Target, a bacterial DsrE family protein or one domain of it: MRVLLILNRQPYDGTDVTWNALRLAGKLLEKGAVVRIFLMNDAVDLAREETVKPDSYDQDLVAMLKELISKGVPVKVCGTCMARCGIHKGKPYFEGAEKATMNDLVEWVLDSDKVLTF

Starting binder, a nanobody (VHH) of 126 residues: QVQLVESGGGLVQAGGSLRLSCAVSGRTDSVLSTGWFRQAPGKEREFVATIFPYQGRILYADSVKGRFTISRDTAKNMVFLQMNSLKIEDTALYYCAVRVNPLSTKPYSESGYDYWGQGTQVTVSS

This is the structural model for those sequences.
């Protein structure tokens, strides 16, 4: 079963939404699903080398994403959303996160059995 | 505490085929991916292919796509590299390696791999 997770929220936005999405992705892997993650809107910051967990936040969301990547979960990052942020041009996303387009998202949506957004 | 033993290297004519094997032992439940690297004389060790056990994802170096196939036998803790349409430039010492660090996101770089085998020589002649 192929499951696509689309993430939209700013990391560390004061909610548990991103944490639960990443936790769900981990559980889906344990159950043998093929998991893919697409980061768009403010969620593109989750994949930046410079994203740092605030001291007040309990969960290291970047570490959770890295663990999923290390287990083979493909992660794509919306290129248009990256360009609009503009803050750290020339700074790489970490290895394992791939810049992508709306056409890439369409391909993943059409090739998935379930699509979930967070 | 993961041990790796490569086998299947040898001499083969250009255009031929060869199958490499990697026996993985020890704490195999900690393995996040198993890959192959190669080192030609006078060159740095380069990535060839890796396979992730969780969802079967496979990555290849561009230079071997379409010619090499990585696979695994979970029951035997074996990983294989089927090499077809071999070229002289494929001549190298081939290493099997595993990643066990869950915070590493470097499947293409040798620095992302934690345990290494001794290598098996592949020589392609004209």
């Amino acid at each position: 079963m192929r499951v696509l997770l689309i993430l939209n929220r700013q990391p560390y936005d004061g909610t548990d939404v991103t944490w639960n999405a990443l936790r769900l992705a981990g559980k889906l892997l344990e159950k043998g699903a093929v998991v893919r993650i697409f980061l768009m809107n403010d969620a593109v910051d989750l994949a930046r080398e410079e994203t740092v967990k605030p001291d007040s936040y309990d969960q290291d969301l970047v570490a959770m994403l890295k663990e999923l990547i290390s287990k083979g979960v493909p992660v794509k990052v919306c290129g248009t959303c990256m360009a609009r942020c503009g803050i750290h041009k020339g700074k790489p996303y970490f290895e394992g996160a791939e810049k992508a387009t709306m056409n890439d998202l369409v391909e993943w949506v059409l090739d998935s059995d379930k699509v979930l957004t967070f | 505490q993961v041990q790796l033993v490569e086998s299947g290297g040898g001499l083969v004519q250009a255009g031929g085929s060869l199958r490499l094997s990697c026996a993985v032992s020890g704490r195999t439940d900690s393995v996040l991916s198993t890959g192959w690297f190669r080192q030609a004389p006078g060159k740095e060790r380069e990535f060839v292919a890796t396979i992730f056990p969780y969802q079967g994802r496979i990555l290849y170096a561009d230079s071997v796509k379409g010619r090499f196939t990585i696979s695994r036998d979970t029951a035997k803790n074996m990983v294989f590299l089927q090499m077809n349409s071999l070229k002289i430039e494929d001549t190298a010492l081939y290493y099997c390696a595993v990643r066990v660090n869950p915070l590493s996101t470097k499947p293409y770089s040798e620095s992302g791999y934690d345990y290494w085998g001794q290598g098996t020589q592949v020589t392609v002649s004209s």

The site included two helical stretches of the target, one bearing Leu29 and the other running from Ala63 to Lys71. Beside them lay a strand with Val34 and Val35, and loops spanning Gly72 to Pro74 and Phe94 to Gly96.

All structures and outcomes here were computed, so experiments might show different effects on binding. Residues are numbered sequentially along each chain, without an antibody scheme. Each design was made from, and compared with, the best so far, called the working design. Initially this was the starting nanobody, which had no reliable placement on the target.

## Design 1: Leu103→Phe

Leu103→Phe, in the binder's CDR3 loop, gave a poorer predicted binder. A branched aliphatic side chain became a larger aromatic one, but neither version docked convincingly, so no contact could explain the decline. The mutation was dropped.

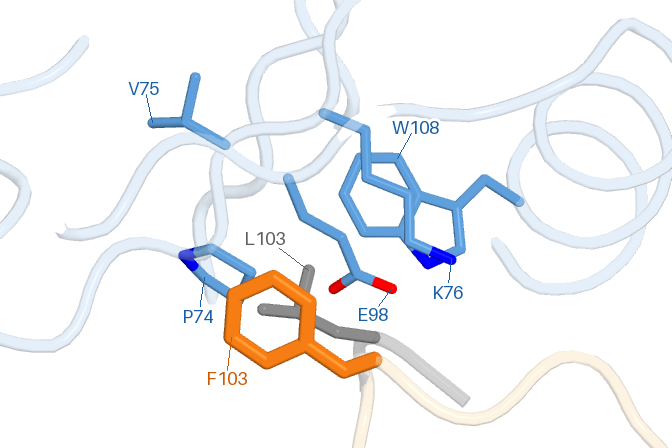
Leu103→Phe near target Pro74, Val75 and Lys76, with the old binder laid onto the new pose, the old side chain gray, the new one orange and target residues blue. Each close-up shows one of several predicted models, with close polar atoms joined by dashes; the discussion ignores those that don't recur across predictions.

## Design 2: Tyr54→Phe/Arg57→Thr/Leu103→Gly/Tyr108→Arg

Tyr54→Phe/Arg57→Thr/Leu103→Gly/Tyr108→Arg underperformed in silico. CDR2 lost a hydroxyl and a positive charge, while CDR3 lost a hydrophobic side chain and gained a charge. The placement remained uncertain, and no single mutation could be blamed. The starting nanobody stayed the working design.

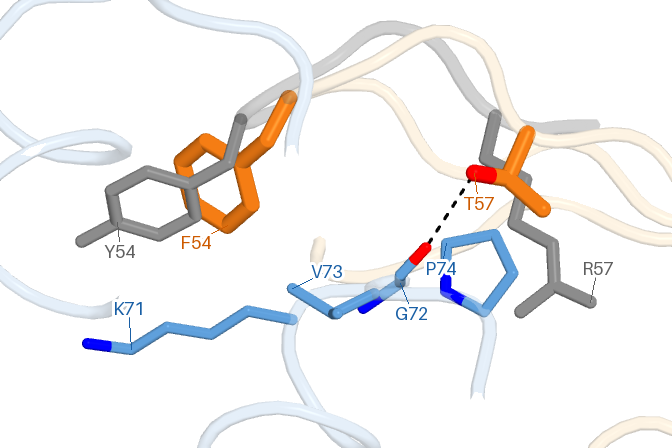
Tyr54→Phe and Arg57→Thr, with target Lys71, Gly72, Val73 and Pro74.

## Design 3: Pro102→Leu

Pro102→Leu, in CDR3, was predicted to strengthen binding. The nanobody now took a defined position, with the backbone of Leu102 hydrogen-bonded to the target's Ser70. Removing the proline ring may have let this version of the loop settle against the helix, although the contact did not reveal a role for the leucine side chain itself. This became the working design.

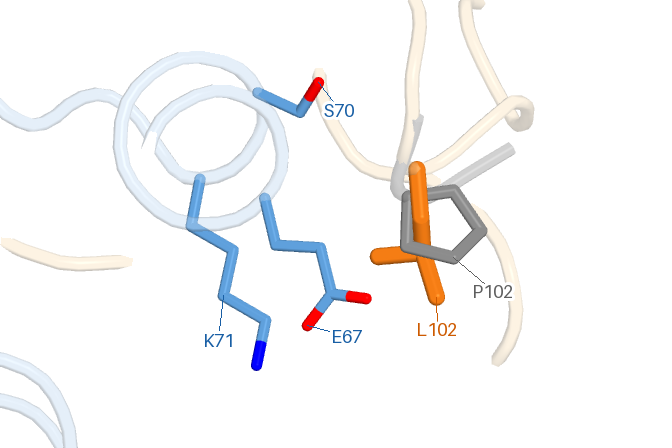
Pro102→Leu beside target Glu67, Ser70 and Lys71.

## Design 4: Arg99→Lys

With Arg99→Lys in CDR3, predicted binding was much stronger. Arginine had hydrogen-bonded to the backbone of the target's Ser70, whereas lysine rested against that residue. Elsewhere, the binder's Phe52 reached target Ser70, its Pro107 met target Gly96, and its Leu102 formed a backbone-to-backbone hydrogen bond with target Glu67.

Lysine keeps the positive charge on a slimmer tip, which plausibly let the surrounding loops sit closer. The mutation was carried forward.

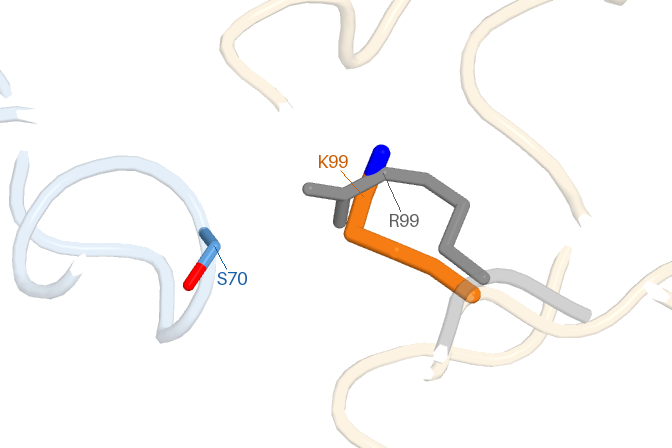
Arg99→Lys next to target Ser70.

## Design 5: Pro107→Leu

Pro107→Leu left predicted binding about the same. This CDR3 proline had lain against the target's Glu95 and Gly96, while leucine only grazed them and Ile69. The binder's Leu103 also lost target Lys66, and its Tyr108 and Ser109 lost contacts with target Glu95. These losses carried no evident cost, suggesting that those contacts were dispensable. The working design kept proline.

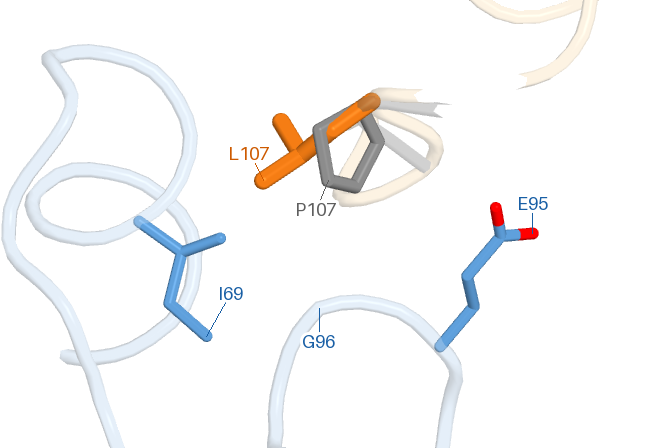
Pro107→Leu with target Ile69, Glu95 and Gly96.

## Design 6: Leu32→Ala/Asn101→Asp/Ser104→Lys/Tyr108→Phe

Leu32→Ala/Asn101→Asp/Ser104→Lys/Tyr108→Phe was a far poorer predicted binder, and no longer docked reliably. Leu32 in CDR1 had leaned on the target's Ser70. In CDR3, Asn101 and Ser104 had brushed the same helix, and Tyr108 had contacted target Glu95.

Shortening Leu32 may have removed support, or Lys104 may have put a long, charged chain too near target Lys66. The effects could not be separated, and the set was discarded.

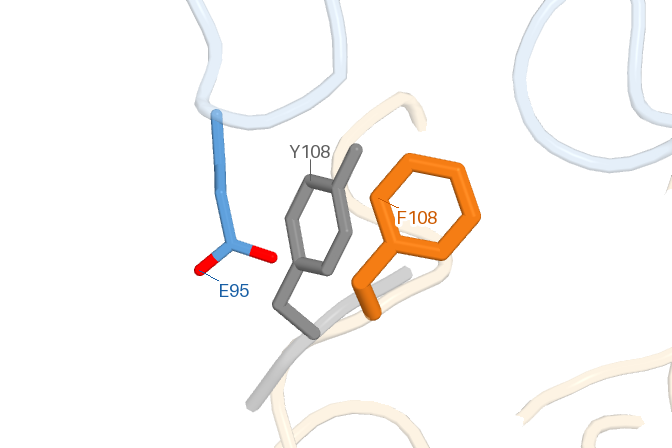
Tyr108→Phe near target Glu95, with the variant laid onto the earlier design's pose.

## Design 7: Thr105→Lys

Thr105→Lys was predicted to weaken binding greatly. This CDR3 threonine had nestled among the target's Lys66, Ile69 and Phe94, with a backbone-to-backbone hydrogen bond to target Gly96. With lysine, no dependable pose remained. A compact, partly hydrophobic recess flanked by a positive charge probably had little room for a long cationic side chain. Threonine stayed.

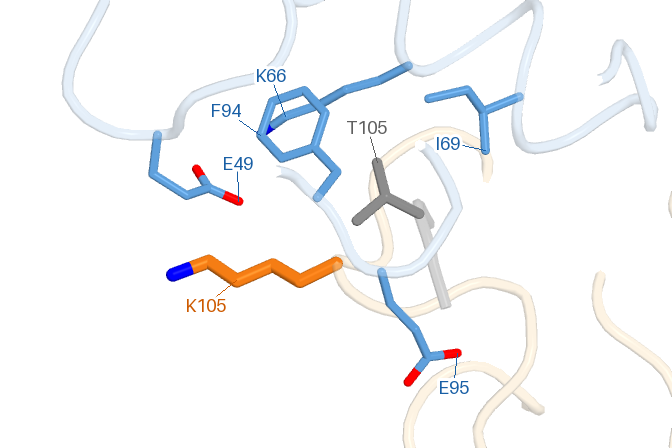
Thr105→Lys among target Lys66, Ile69, Phe94 and Glu95, with the variant laid onto the earlier design's pose.

## Design 8: Phe52→Tyr/Arg57→Tyr

The CDR2 pair Phe52→Tyr/Arg57→Tyr underperformed by a wide margin in silico. Tyr52 covered the target's Ser70, Lys71 and Gly72 as phenylalanine had. Tyr57 still lay against target Gly72 and Pro74, but lacked arginine's hydrogen bond to the Gly72 backbone.

The binder's Gln55 gained packing on target Gly72, while its Leu102 and Leu103 lost their hold on target Glu67 and Lys66. Either tyrosine could have shifted the binder, and neither was kept.

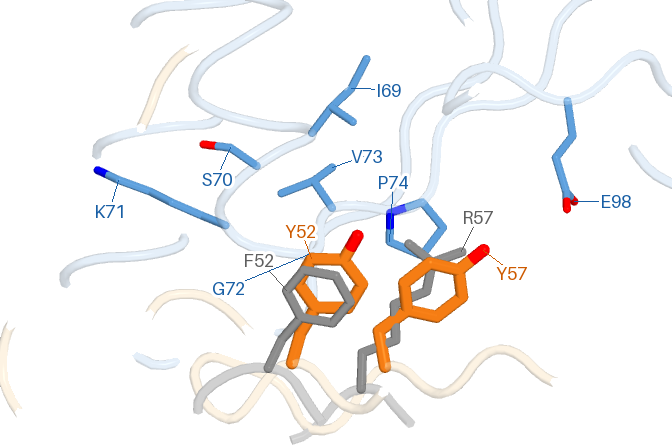
Phe52→Tyr/Arg57→Tyr along the target stretch from Ile69 to Pro74.

## Design 9: Gln55→Phe

Predicted binding was far weaker after Gln55→Phe in CDR2. Glutamine had fitted against the target's Leu29 and Val34 while hydrogen-bonding to the backbone of target Val35 and Gly72. The phenylalanine variant had no reliable placement.

Hydrophobic neighbors can make a site look suited to an aromatic ring, but exposed backbone groups still need polar partners. Losing the amide probably left them unsatisfied. The working design retained glutamine.

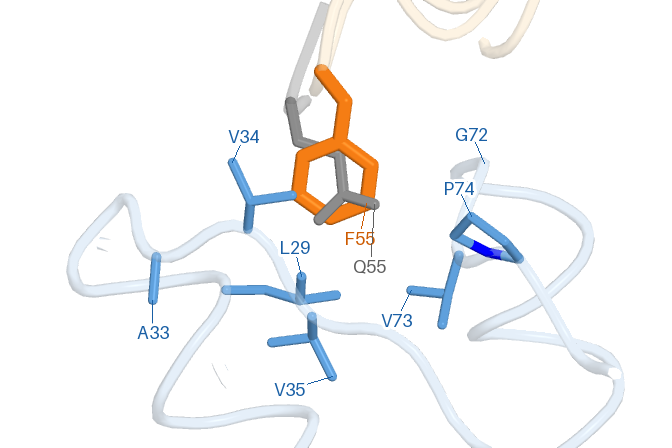
Gln55→Phe with target Leu29, Val34, Val35 and Gly72.

## Design 10: Lys99→Pro

Lys99→Pro made a much poorer predicted binder. Lysine had reached the target's Ser70, but proline had no consistent target contact. The binder's Leu32 lost Ser70 too, and its Leu102 lost the backbone bond with target Glu67. New contacts from binder Pro53 and Tyr54 to target Lys71 did not compensate. Proline likely lacked the reach and constrained the base of CDR3, so lysine stayed.

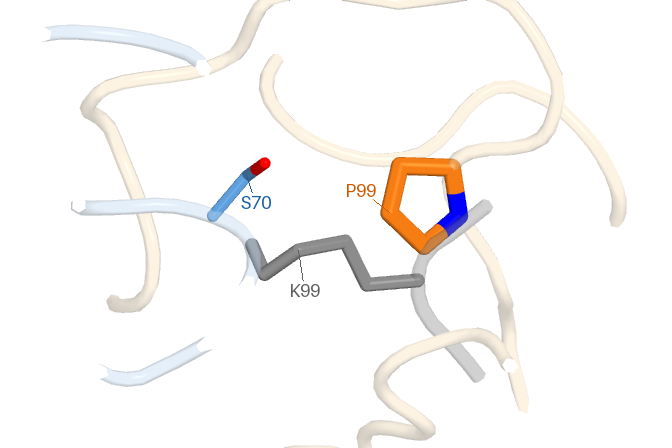
Lys99→Pro beside target Ser70.

## Design 11: Leu103→Trp

Leu103→Trp was predicted to weaken binding sharply. Leucine had rested on Ala63 and Lys66 of the target helix, and with tryptophan the docking became uncertain. Together with the earlier phenylalanine result, this suggested that the position accommodated an aliphatic side chain more readily than a bulky ring. The mutation was set aside.

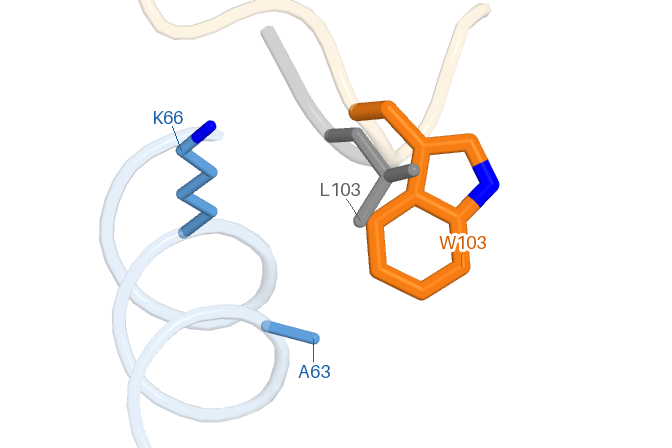
Leu103→Trp next to target Ala63 and Lys66.

## Design 12: Leu32→Phe

Leu32→Phe, in CDR1, underperformed in silico. Leucine had touched the target's Ser70, whereas phenylalanine found no lasting contact. The binder's Pro53 and Tyr54 gained contacts with target Lys71, and its Lys99 hydrogen-bonded to target Ser70. However, CDR3 lost contacts with target Lys66, Glu67 and Gly96. The larger ring may have tilted the binder toward CDR2 at the expense of CDR3. Leucine was retained.

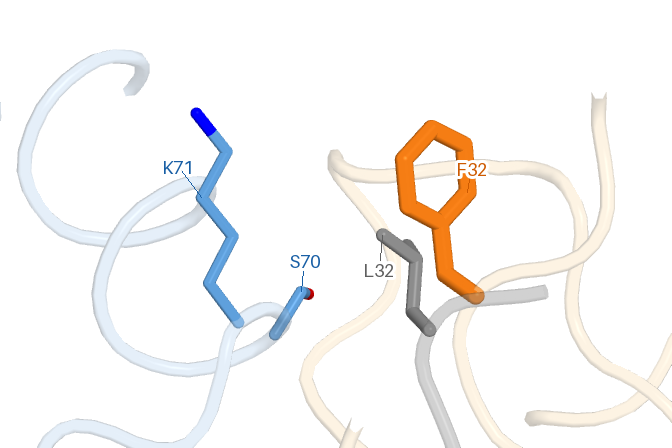
Leu32→Phe near target Ser70 and Lys71.

## Design 13: Phe52→Val

Phe52→Val gave far weaker predicted binding. The CDR2 ring had spanned the target's Ser70, Lys71 and Gly72, where the helix turns into a loop, and the valine variant lacked a defined pose. Valine is hydrophobic too, but was probably too short to cover that surface. The working design was unchanged.

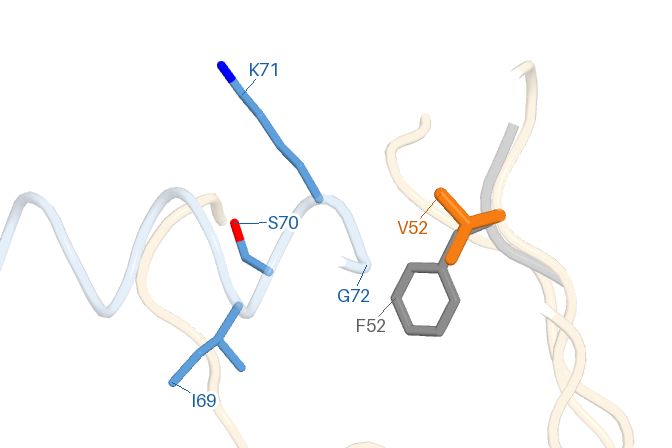
Phe52→Val by target Ser70, Lys71 and Gly72, with the variant laid onto the earlier design's pose.

## Design 14: Ser104→Asn/Pro107→Leu

Ser104→Asn/Pro107→Leu outperformed the working design in silico. Ser104 had only skimmed the target helix, whereas Asn104 hydrogen-bonded through its backbone to target Ser70. Leu107 gave up proline's packing on target Glu95 and Gly96 and lightly touched Ile69.

The binder's Thr105 gained a hydrogen bond to the target's Glu95 backbone, and its Leu102 reached target Lys71. Some CDR3 contacts with target Lys66, Glu67 and Phe94 were lost. Since Pro107→Leu alone had been neutral, Asn104 probably mattered, by itself or together with leucine, perhaps by reshaping the loop. Both mutations were carried forward.

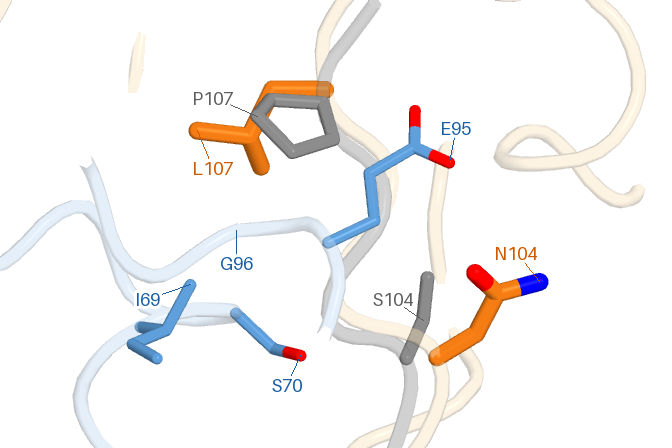
Ser104→Asn/Pro107→Leu with target Ile69, Ser70, Glu95 and Gly96.

## Design 15: Tyr54→Glu

Tyr54→Glu, in CDR2, made no appreciable difference to predicted binding. Tyrosine had contacted the target's Leu29 and Lys71, and glutamate kept only Leu29. The binder's Gln55 traded its hydrogen bond to target Gly72 for packing against Gly72 and Val73. The aromatic ring therefore seemed unnecessary, but the working design kept tyrosine.

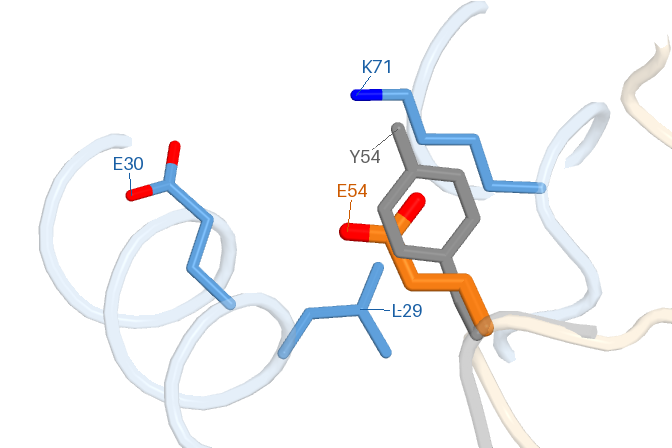
Tyr54→Glu near target Leu29, Glu30 and Lys71.

## Design 16: Tyr54→Glu/Asn101→Asp/Leu102→Pro/Tyr108→Arg

Tyr54→Glu/Asn101→Asp/Leu102→Pro/Tyr108→Arg was a better predicted binder. Pro102 lost leucine's contact with target Lys71, but kept the packing on Glu67 and the backbone bond to Ser70, and restored the backbone-to-backbone bond with Glu67. Asp101 grazed target Ser70 as asparagine had, and neither residue at binder position 108 made steady contact. Glu54 and Gln55 behaved as in the previous design, and the binder's Leu32 gained target Lys71.

Tyr54→Glu alone had been neutral, so the gain presumably involved CDR3, though no one mutation could be credited. Proline, the original residue at 102, may have suited the loop now that its neighbors had changed. This became the working design.

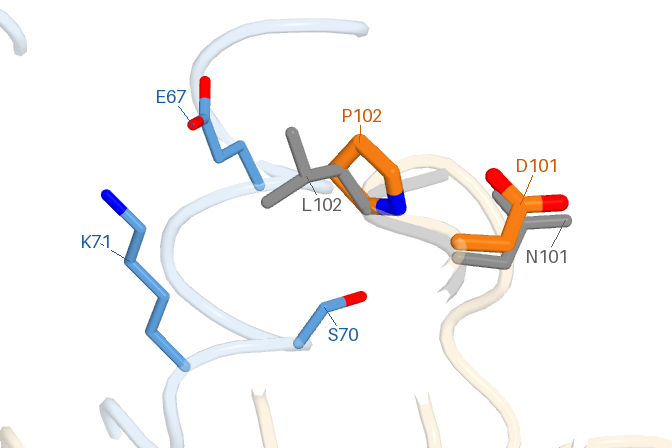
Asn101→Asp and Leu102→Pro with target Glu67, Ser70 and Lys71.

## Design 17: Asp101→Gly

Asp101→Gly was predicted to weaken binding. Both residues made only glancing contact with the target's Ser70, so the contacts did not explain the result. Glycine may have made CDR3 more flexible and costlier to hold in shape. Aspartate stayed.

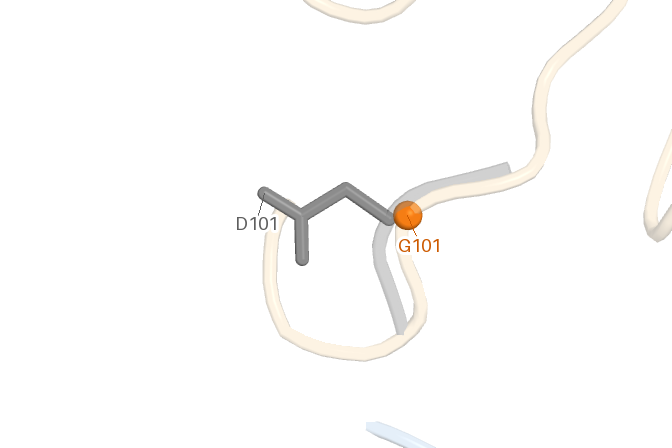
Asp101→Gly, with no target residue close enough to be drawn.

## Design 18: Thr105→Gly

With Thr105→Gly, predicted binding was much weaker. Threonine had sat among the target's Lys66, Ile69 and Phe94 and hydrogen-bonded to the Glu95 backbone. Glycine offered neither a methyl group nor a hydroxyl, and the pose became unreliable. Since lengthening and removing this side chain had both been costly, the recess appeared to need a close fit. The mutation was rejected.

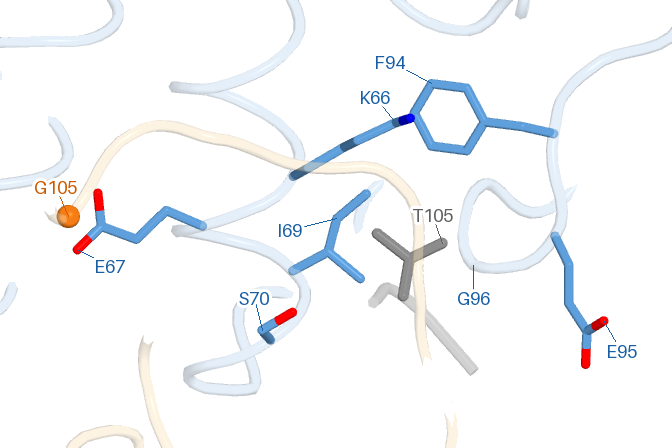
Thr105→Gly among target Lys66, Ile69, Phe94 and Glu95, with the variant laid onto the earlier design's pose.

## What the target asked of a binder

Design 16 was the best overall, a far better predicted binder than the starting nanobody, with a confidently modelled interface. Its net changes were Tyr54→Glu/Arg99→Lys/Asn101→Asp/Ser104→Asn/Pro107→Leu/Tyr108→Arg.

Final sequence: QVQLVESGGGLVQAGGSLRLSCAVSGRTDSVLSTGWFRQAPGKEREFVATIFPEQGRILYADSVKGRFTISRDTAKNMVFLQMNSLKIEDTALYYCAVKVDPLNTKLRSESGYDYWGQGTQVTVSS

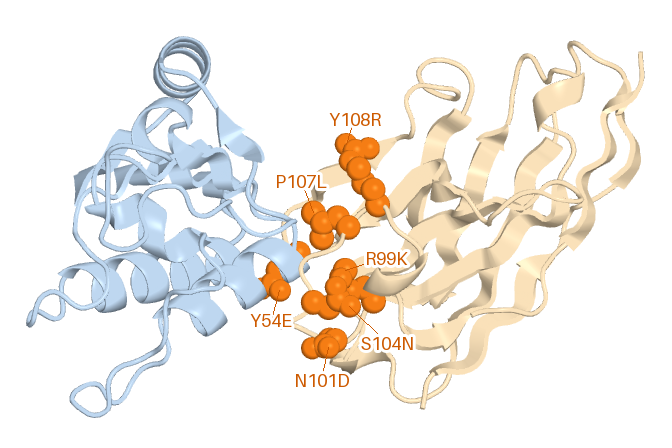
The whole final complex, with the target pale blue, the binder pale orange and side chains that differ from the start as orange spheres.

The predictions favored a binder that surrounded the target's Ser70 at the end of its helix. On the binder, that meant an aliphatic Leu32, an aromatic Phe52 and a long, slim Lys99, with backbone hydrogen bonds from Pro102 and Asn104. On one side, a small, polar, branched Thr105 filled the recess formed by target Lys66, Ile69 and Phe94. On the other, the amide of binder Gln55 and the guanidinium of Arg57 met exposed target backbone at Val35 and Gly72, respectively, although Arg57 was never varied alone.

Binder positions 54 and 107 tolerated the substitutions tried singly, and the preference at 102 seemed to depend on its neighbors. The predictions disfavored larger rings at 32 and 103, a small side chain at 52, a ring in place of the amide at 55, proline at 99, glycine at 101, and either lysine or glycine at 105. Overall, they favored closely fitting side chains and polar partners for the target's backbone over added hydrophobic bulk.